Researcher: The target is excinuclease ABC subunit A from Neisseria, possibly a single domain of it: MGEGRKINNKGKNEAYMCSASAALNSKEAHEVLNPAIKVSYGSTGNQTLVSRQVANAVRKTPDETCQRAFLSAVKRFQSSAVKQNAKSVRLVSYFDKQTKGGSEYECHIGTWNSRVVLKGSLH

The starting design is a nanobody: QLQLVESGGGLVQAGGSLRLSCTASGSTLAMGWFRQGPGKEREFVAYIIIDDGSTYYADSVKGRFTISRDNAKNTLYLQMNSLKSEDTAVYYCAADDEYSDKPPPVWGKGTRVTVSS

How does it sit?

Modeller: All structures and outcomes here are computed, with nothing measured in a lab. Numbering is sequential, not by antibody convention.

The binder's Phe34, Tyr47, Ala94 and Pro105 gather around target Trp112, while its Ser100 and Lys102 make backbone hydrogen bonds with target Arg115. Binder aspartates pair with target Arg52, Arg59, Arg76 and Arg115.

Researcher: Binder Tyr47 touches target Trp112 and hydrogen-bonds to Asn113. What does p.Tyr47Met do?

Modeller: It is predicted to improve binding greatly, so this candidate becomes the parent for further swaps. Methionine gives up the hydrogen bond but lies against target Asn56, Trp112 and Asn113. A flexible chain probably fits there better than a rigid ring.

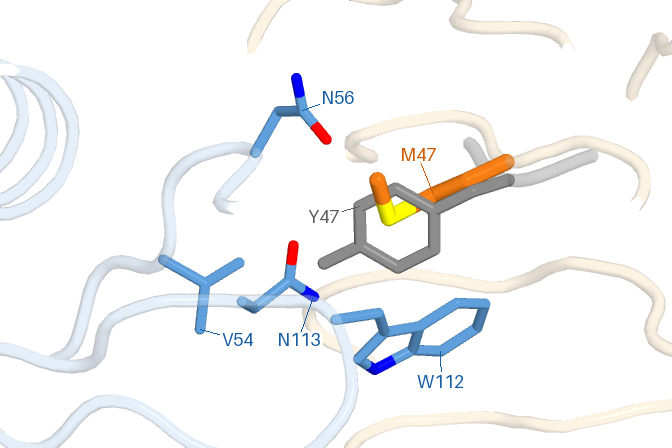
The p.Tyr47Met swap, old side chain gray and new orange, with target Asn56, Trp112 and Asn113 in blue. The close-ups each come from a single predicted structure, whose polar contacts are dashed; some don't hold up in repeat predictions, and the text doesn't count them.

Researcher: What about p.Asp52Glu, where the aspartate forms a salt bridge with target Arg68?

Modeller: Predicted binding hardly changes, and the parent stays. Glutamate keeps the bridge and adds a hydrogen bond to target Ser72, so either acid seems to serve.

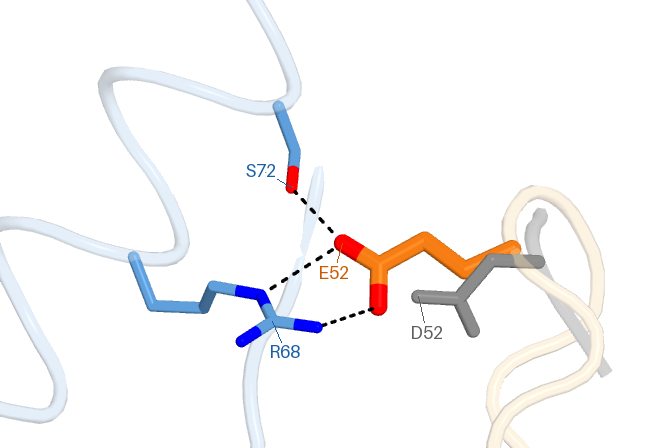
Binder p.Asp52Glu beside target Arg68 and Ser72.

Researcher: Binder Leu29 rests on target Arg52 and Val54. How does p.Leu29Phe fare?

Modeller: The calculation strongly disfavors it. The ring also reaches target Arg115, but binder Phe44 loses target Trp112 and binder Asp51 loses target Gln53. The added bulk may shift the binder.

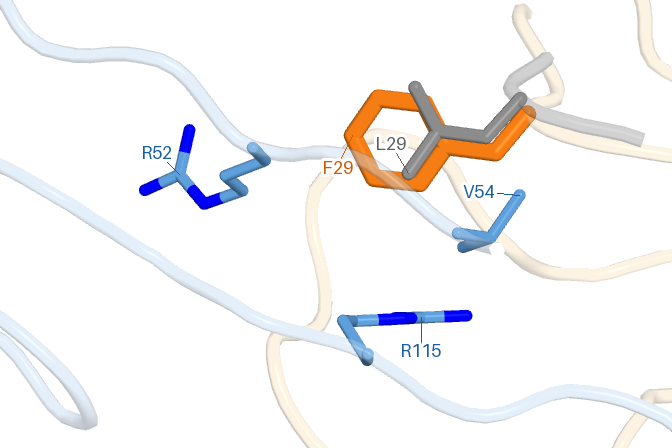
Binder p.Leu29Phe with target Arg52, Val54 and Arg115.

Researcher: Take p.Asp51Ser with p.Pro103Val. The aspartate touches target Gln53 and pairs with Arg76, while the proline has no consistent partner in the parent.

Modeller: This candidate is predicted to bind better, and both swaps carry forward. Serine loses the salt bridge, but valine nestles against target Asn13, His108, Ile109 and Gly110. That packing may help, though neither swap is assessed alone.

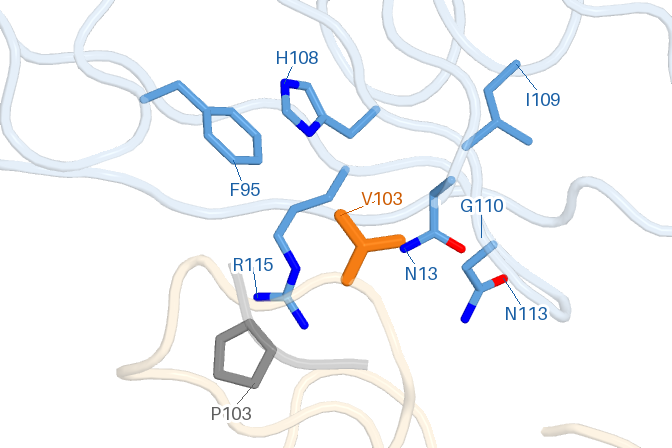
Binder p.Pro103Val near target Asn13, His108, Ile109 and Gly110, with the old binder overlaid on the new pose.

Researcher: What if p.Met47Tyr replaces the methionine lying against target Asn56, Trp112 and Asn113?

Modeller: That is predicted to impair binding severely. Tyrosine hydrogen-bonds to target Asn56 and the Trp112 backbone, but binder Asp96 and Pro105 lose their packing against that tryptophan. The ring seems to unsettle its neighbours.

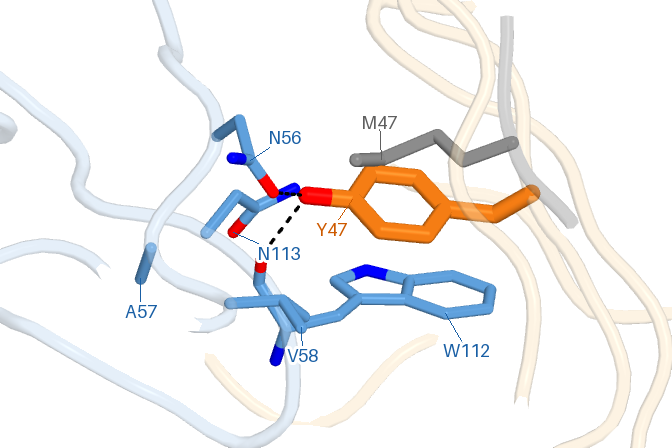
Binder p.Met47Tyr amid target Asn56, Trp112 and Asn113.

Researcher: And p.Leu29Glu, putting an acid where leucine meets target Arg52 and Val54?

Modeller: It is predicted to bind far worse, despite new salt bridges to target Arg52 and Arg115. Stripping water from a charge beside target Val54 may cost more than those bridges repay.

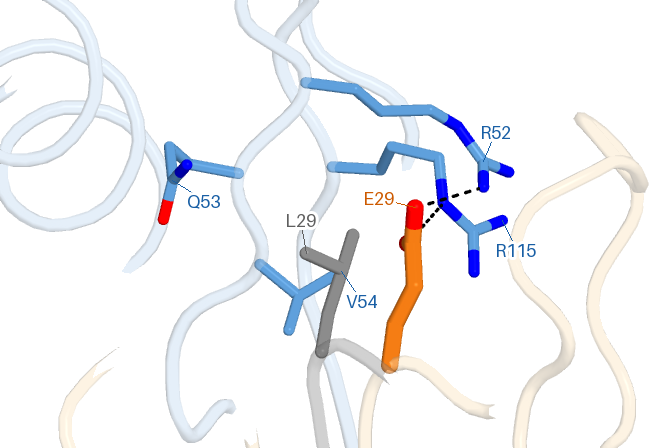
Binder p.Leu29Glu facing target Arg52, Val54 and Arg115.

Researcher: Suppose p.Met47Tyr comes with p.Tyr99Lys. The methionine contacts target Asn56, Trp112 and Asn113, while binder Tyr99 only grazes target Arg52.

Modeller: The pair is heavily disfavored by the calculation. Lysine stays just as peripheral. The new tyrosine hydrogen-bonds as before, and binder Asp96 again loses packing against target Trp112. The tyrosine alone could explain the drop.

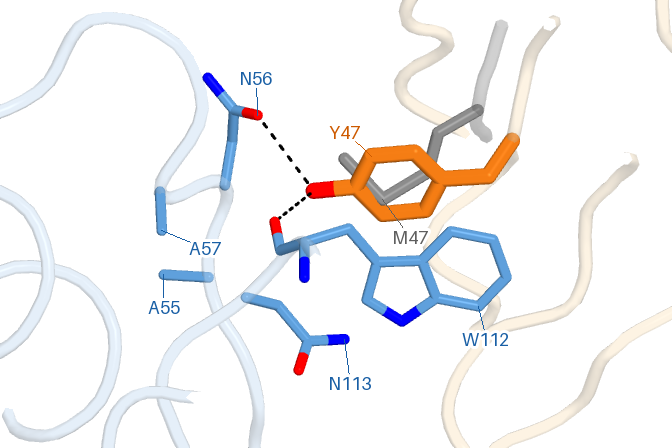
Binder p.Met47Tyr near target Ala55, Asn56 and Trp112.

Researcher: How about p.Met47Tyr, at that same site, with p.Asp96Leu? The aspartate touches target Val54 and hydrogen-bonds to Trp112 and Asn113.

Modeller: This candidate is predicted to bind much worse. Leucine keeps those neighbours without the hydrogen bonds, and binder Phe34, Phe44 and Pro105 lose contacts at target Thr111 or Trp112. Tyrosine is already costly, so leucine's share is unclear.

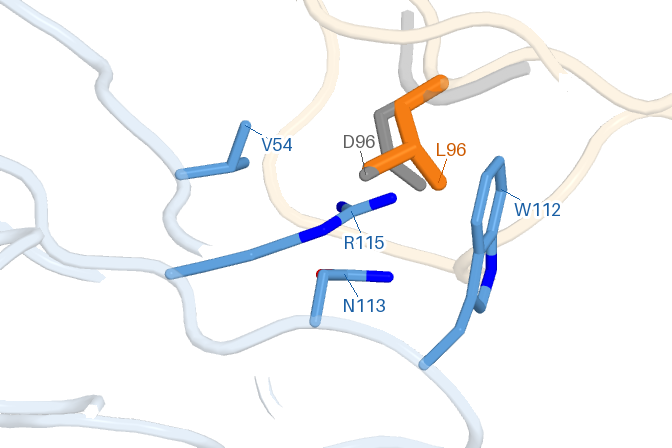
Binder p.Asp96Leu with target Val54, Trp112 and Asn113.

Researcher: Binder Val103 sits against target Asn13 and His108 through Gly110. What follows from p.Val103Asp?

Modeller: The swap is predicted to impair binding. Aspartate hydrogen-bonds to target Asn13 but loses the rest, suggesting that this patch prefers nonpolar packing.

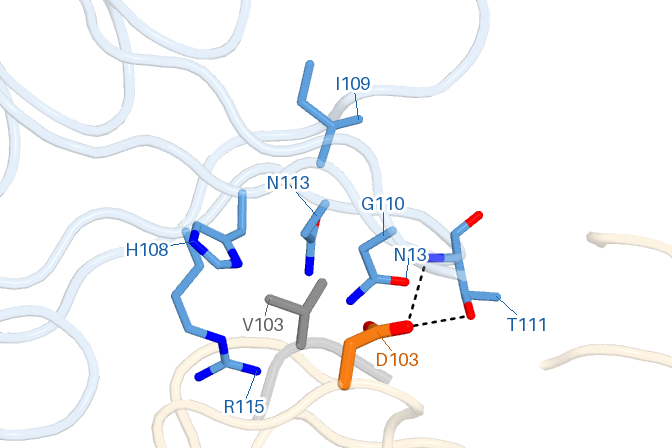
Binder p.Val103Asp beside target Asn13, His108, Ile109 and Gly110.

Researcher: Consider p.Ser51Val with p.Pro104Ala. The serine just brushes target Gln53 and Ser72, as the proline does target Asn13.

Modeller: The calculation has no clear preference, so neither is kept. Valine meets target Gln53 and Arg76, while alanine finds no lasting contact. The effects may be small or may cancel.

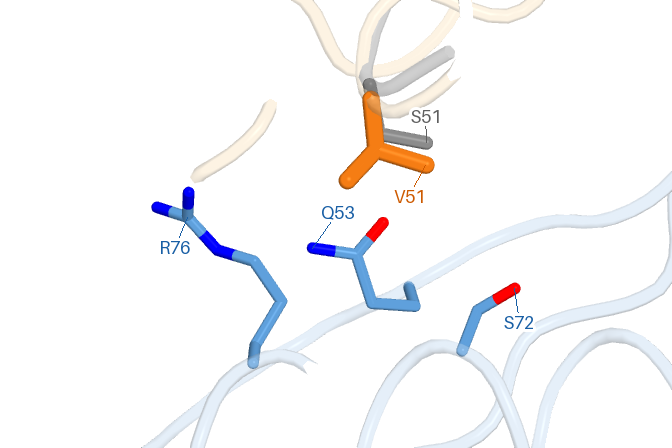
Binder p.Ser51Val near target Gln53, Ser72 and Arg76.

Researcher: What of p.Met47Tyr with p.Tyr99Arg, replacing the methionine on target Trp112 and the tyrosine skimming target Arg52?

Modeller: Together they are predicted to impair binding sharply. Arginine scarcely reaches the target. Tyrosine hydrogen-bonds to target Asn56 and Trp112, but binder Phe44 loses target Val58, and binder Asp97 loses its backbone bond to target Arg115. Poor accommodation of the ring is again plausible.

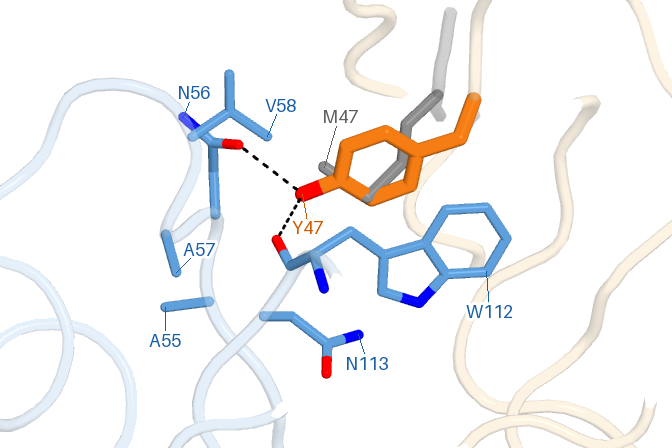
Binder p.Met47Tyr with target Asn56, Val58 and Trp112.

Researcher: Binder Tyr56 leans on target Asn56. Does p.Tyr56Phe matter?

Modeller: It is predicted to bind about equally well, leaving the parent unchanged. The ring keeps its contact, so the hydroxyl looks dispensable.

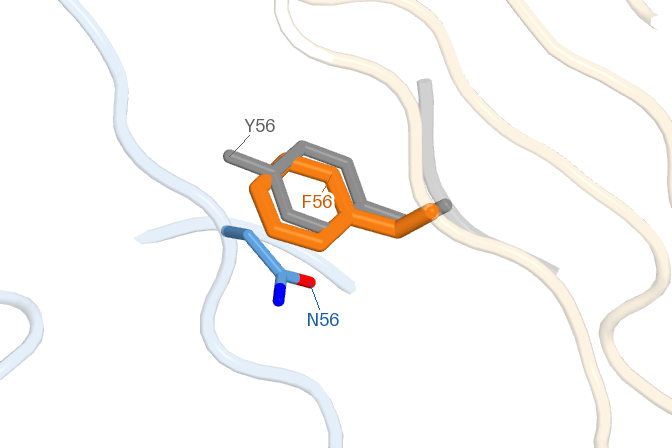
Binder p.Tyr56Phe against target Asn56.

Researcher: And p.Met47Tyr with p.Val103Tyr, changing the methionine by target Trp112 and the valine by target His108 and Ile109?

Modeller: The calculation disfavors this by a wide margin. Binder Tyr47 hydrogen-bonds to target Asn113, and binder Tyr103 trades target His108 and Ile109 for Trp112. Binder Asp96 loses its hold on that tryptophan, perhaps crowded out by the rings.

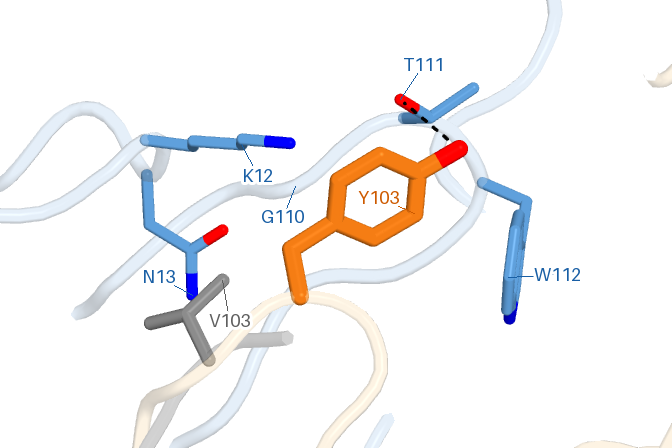
Binder p.Val103Tyr near target Asn13, Gly110 and Trp112, with the old binder overlaid on the new pose.

Researcher: Binder Ser100 makes a backbone hydrogen bond with target Arg115, and binder Pro104 hardly reaches target Asn13. What about p.Ser100Thr with p.Pro104Glu?

Modeller: The pair is predicted to improve binding and joins the parent. Threonine adds a backbone bond to target Arg52. Glutamate touches target Gly110 and hydrogen-bonds to Asn13 and Thr111, including the latter's backbone. These polar links probably help, but the credit cannot be divided.

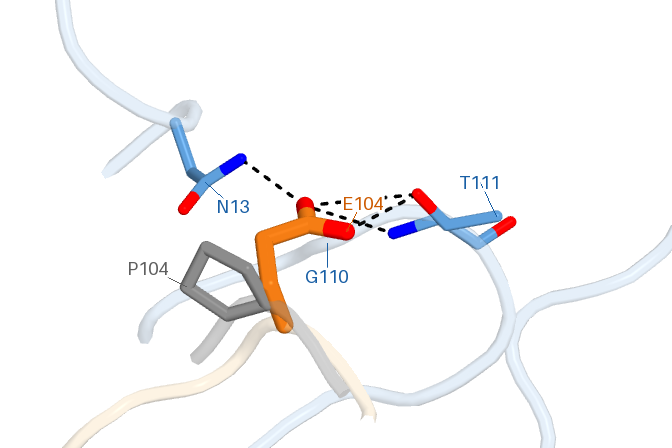
Binder p.Pro104Glu with target Asn13, Gly110 and Thr111.

Researcher: Binder Leu29 now touches target Arg52, Gln53 and Val54. How does p.Leu29Val compare?

Modeller: Predicted binding is much the same, and leucine stays. Valine retains only target Val54, which suggests that a modest nonpolar contact suffices.

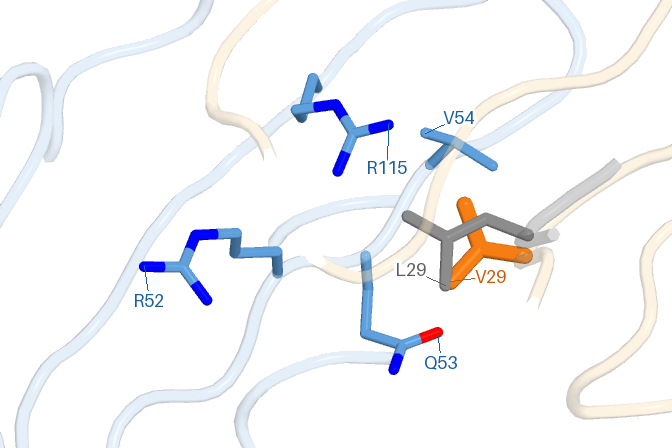
Binder p.Leu29Val beside target Arg52, Gln53 and Val54.

Researcher: What does p.Val103Tyr do alone? The valine now contacts target Asn13, His108 through Gly110, Ser114 and Arg115.

Modeller: That candidate is predicted to bind worse. Tyrosine gains target Phe95 but otherwise keeps only Asn13 and His108. It is probably too large for valine's niche.

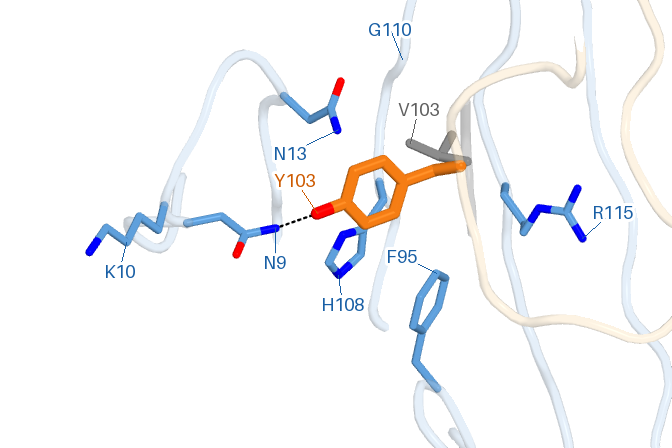
Binder p.Val103Tyr with target Asn13, Phe95 and His108.

Researcher: And p.Asp96Leu with p.Tyr99Gln? The aspartate hydrogen-bonds to target Trp112 and Asn113, while the tyrosine lightly brushes target Arg52.

Modeller: The pair is disfavored by the calculation. Glutamine remains marginal, and leucine packs in place but cannot make those hydrogen bonds. Their loss is the likelier cause, although the swaps are not separated.

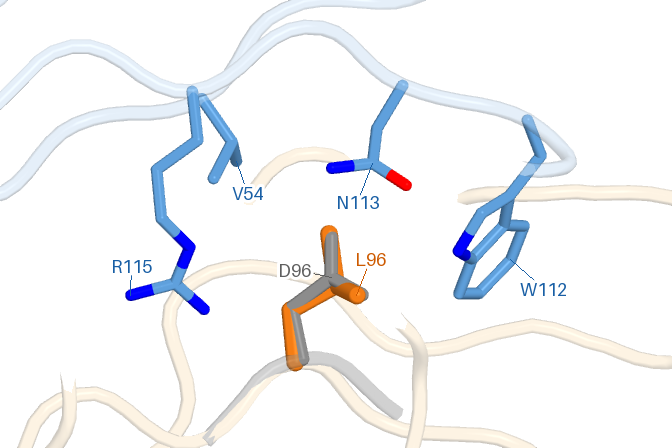
Binder p.Asp96Leu amid target Val54, Trp112, Asn113 and Arg115.

Researcher: Which design comes out best?

Modeller: The one carrying p.Tyr47Met, p.Asp51Ser, p.Ser100Thr, p.Pro103Val and p.Pro104Glu. Its interface is confidently modelled, and it is predicted to bind far better than the start.

Its sequence is: QLQLVESGGGLVQAGGSLRLSCTASGSTLAMGWFRQGPGKEREFVAMIIISDGSTYYADSVKGRFTISRDNAKNTLYLQMNSLKSEDTAVYYCAADDEYTDKVEPVWGKGTRVTVSS

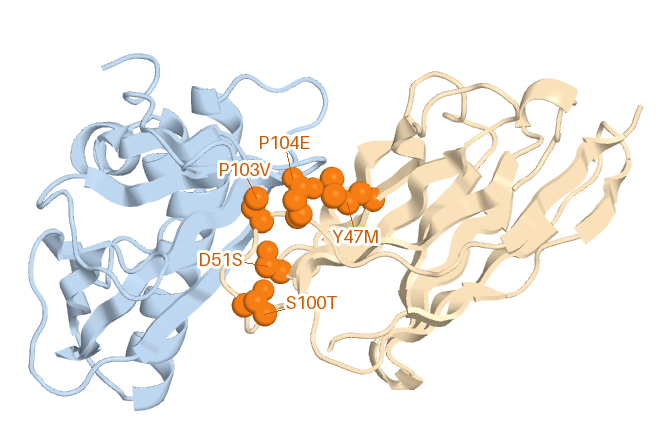
The final complex, target pale blue and binder pale orange, with side chains that differ from the start as orange spheres.

Researcher: So what does this target want from a binder?

Modeller: The predictions favor close packing around target Trp112, supplied by binder Phe34, Phe44, Ala94, Pro105 and a flexible Met47. Binder Asp96 appears worth keeping for its hydrogen bonds there. They also favor compact valine at binder position 103 and leucine or valine at 29. Binder Thr100 and Glu104 are favored as a pair, in a loop that makes backbone bonds with target Arg115. Conservative swaps at binder positions 52 and 56 are tolerated.

On the binder, the predictions argue against tyrosine at 47, phenylalanine or glutamate at 29, and aspartate or tyrosine at 103. At these positions they favor a nonpolar side chain that fits over extra bulk, hydrogen bonds or salt bridges.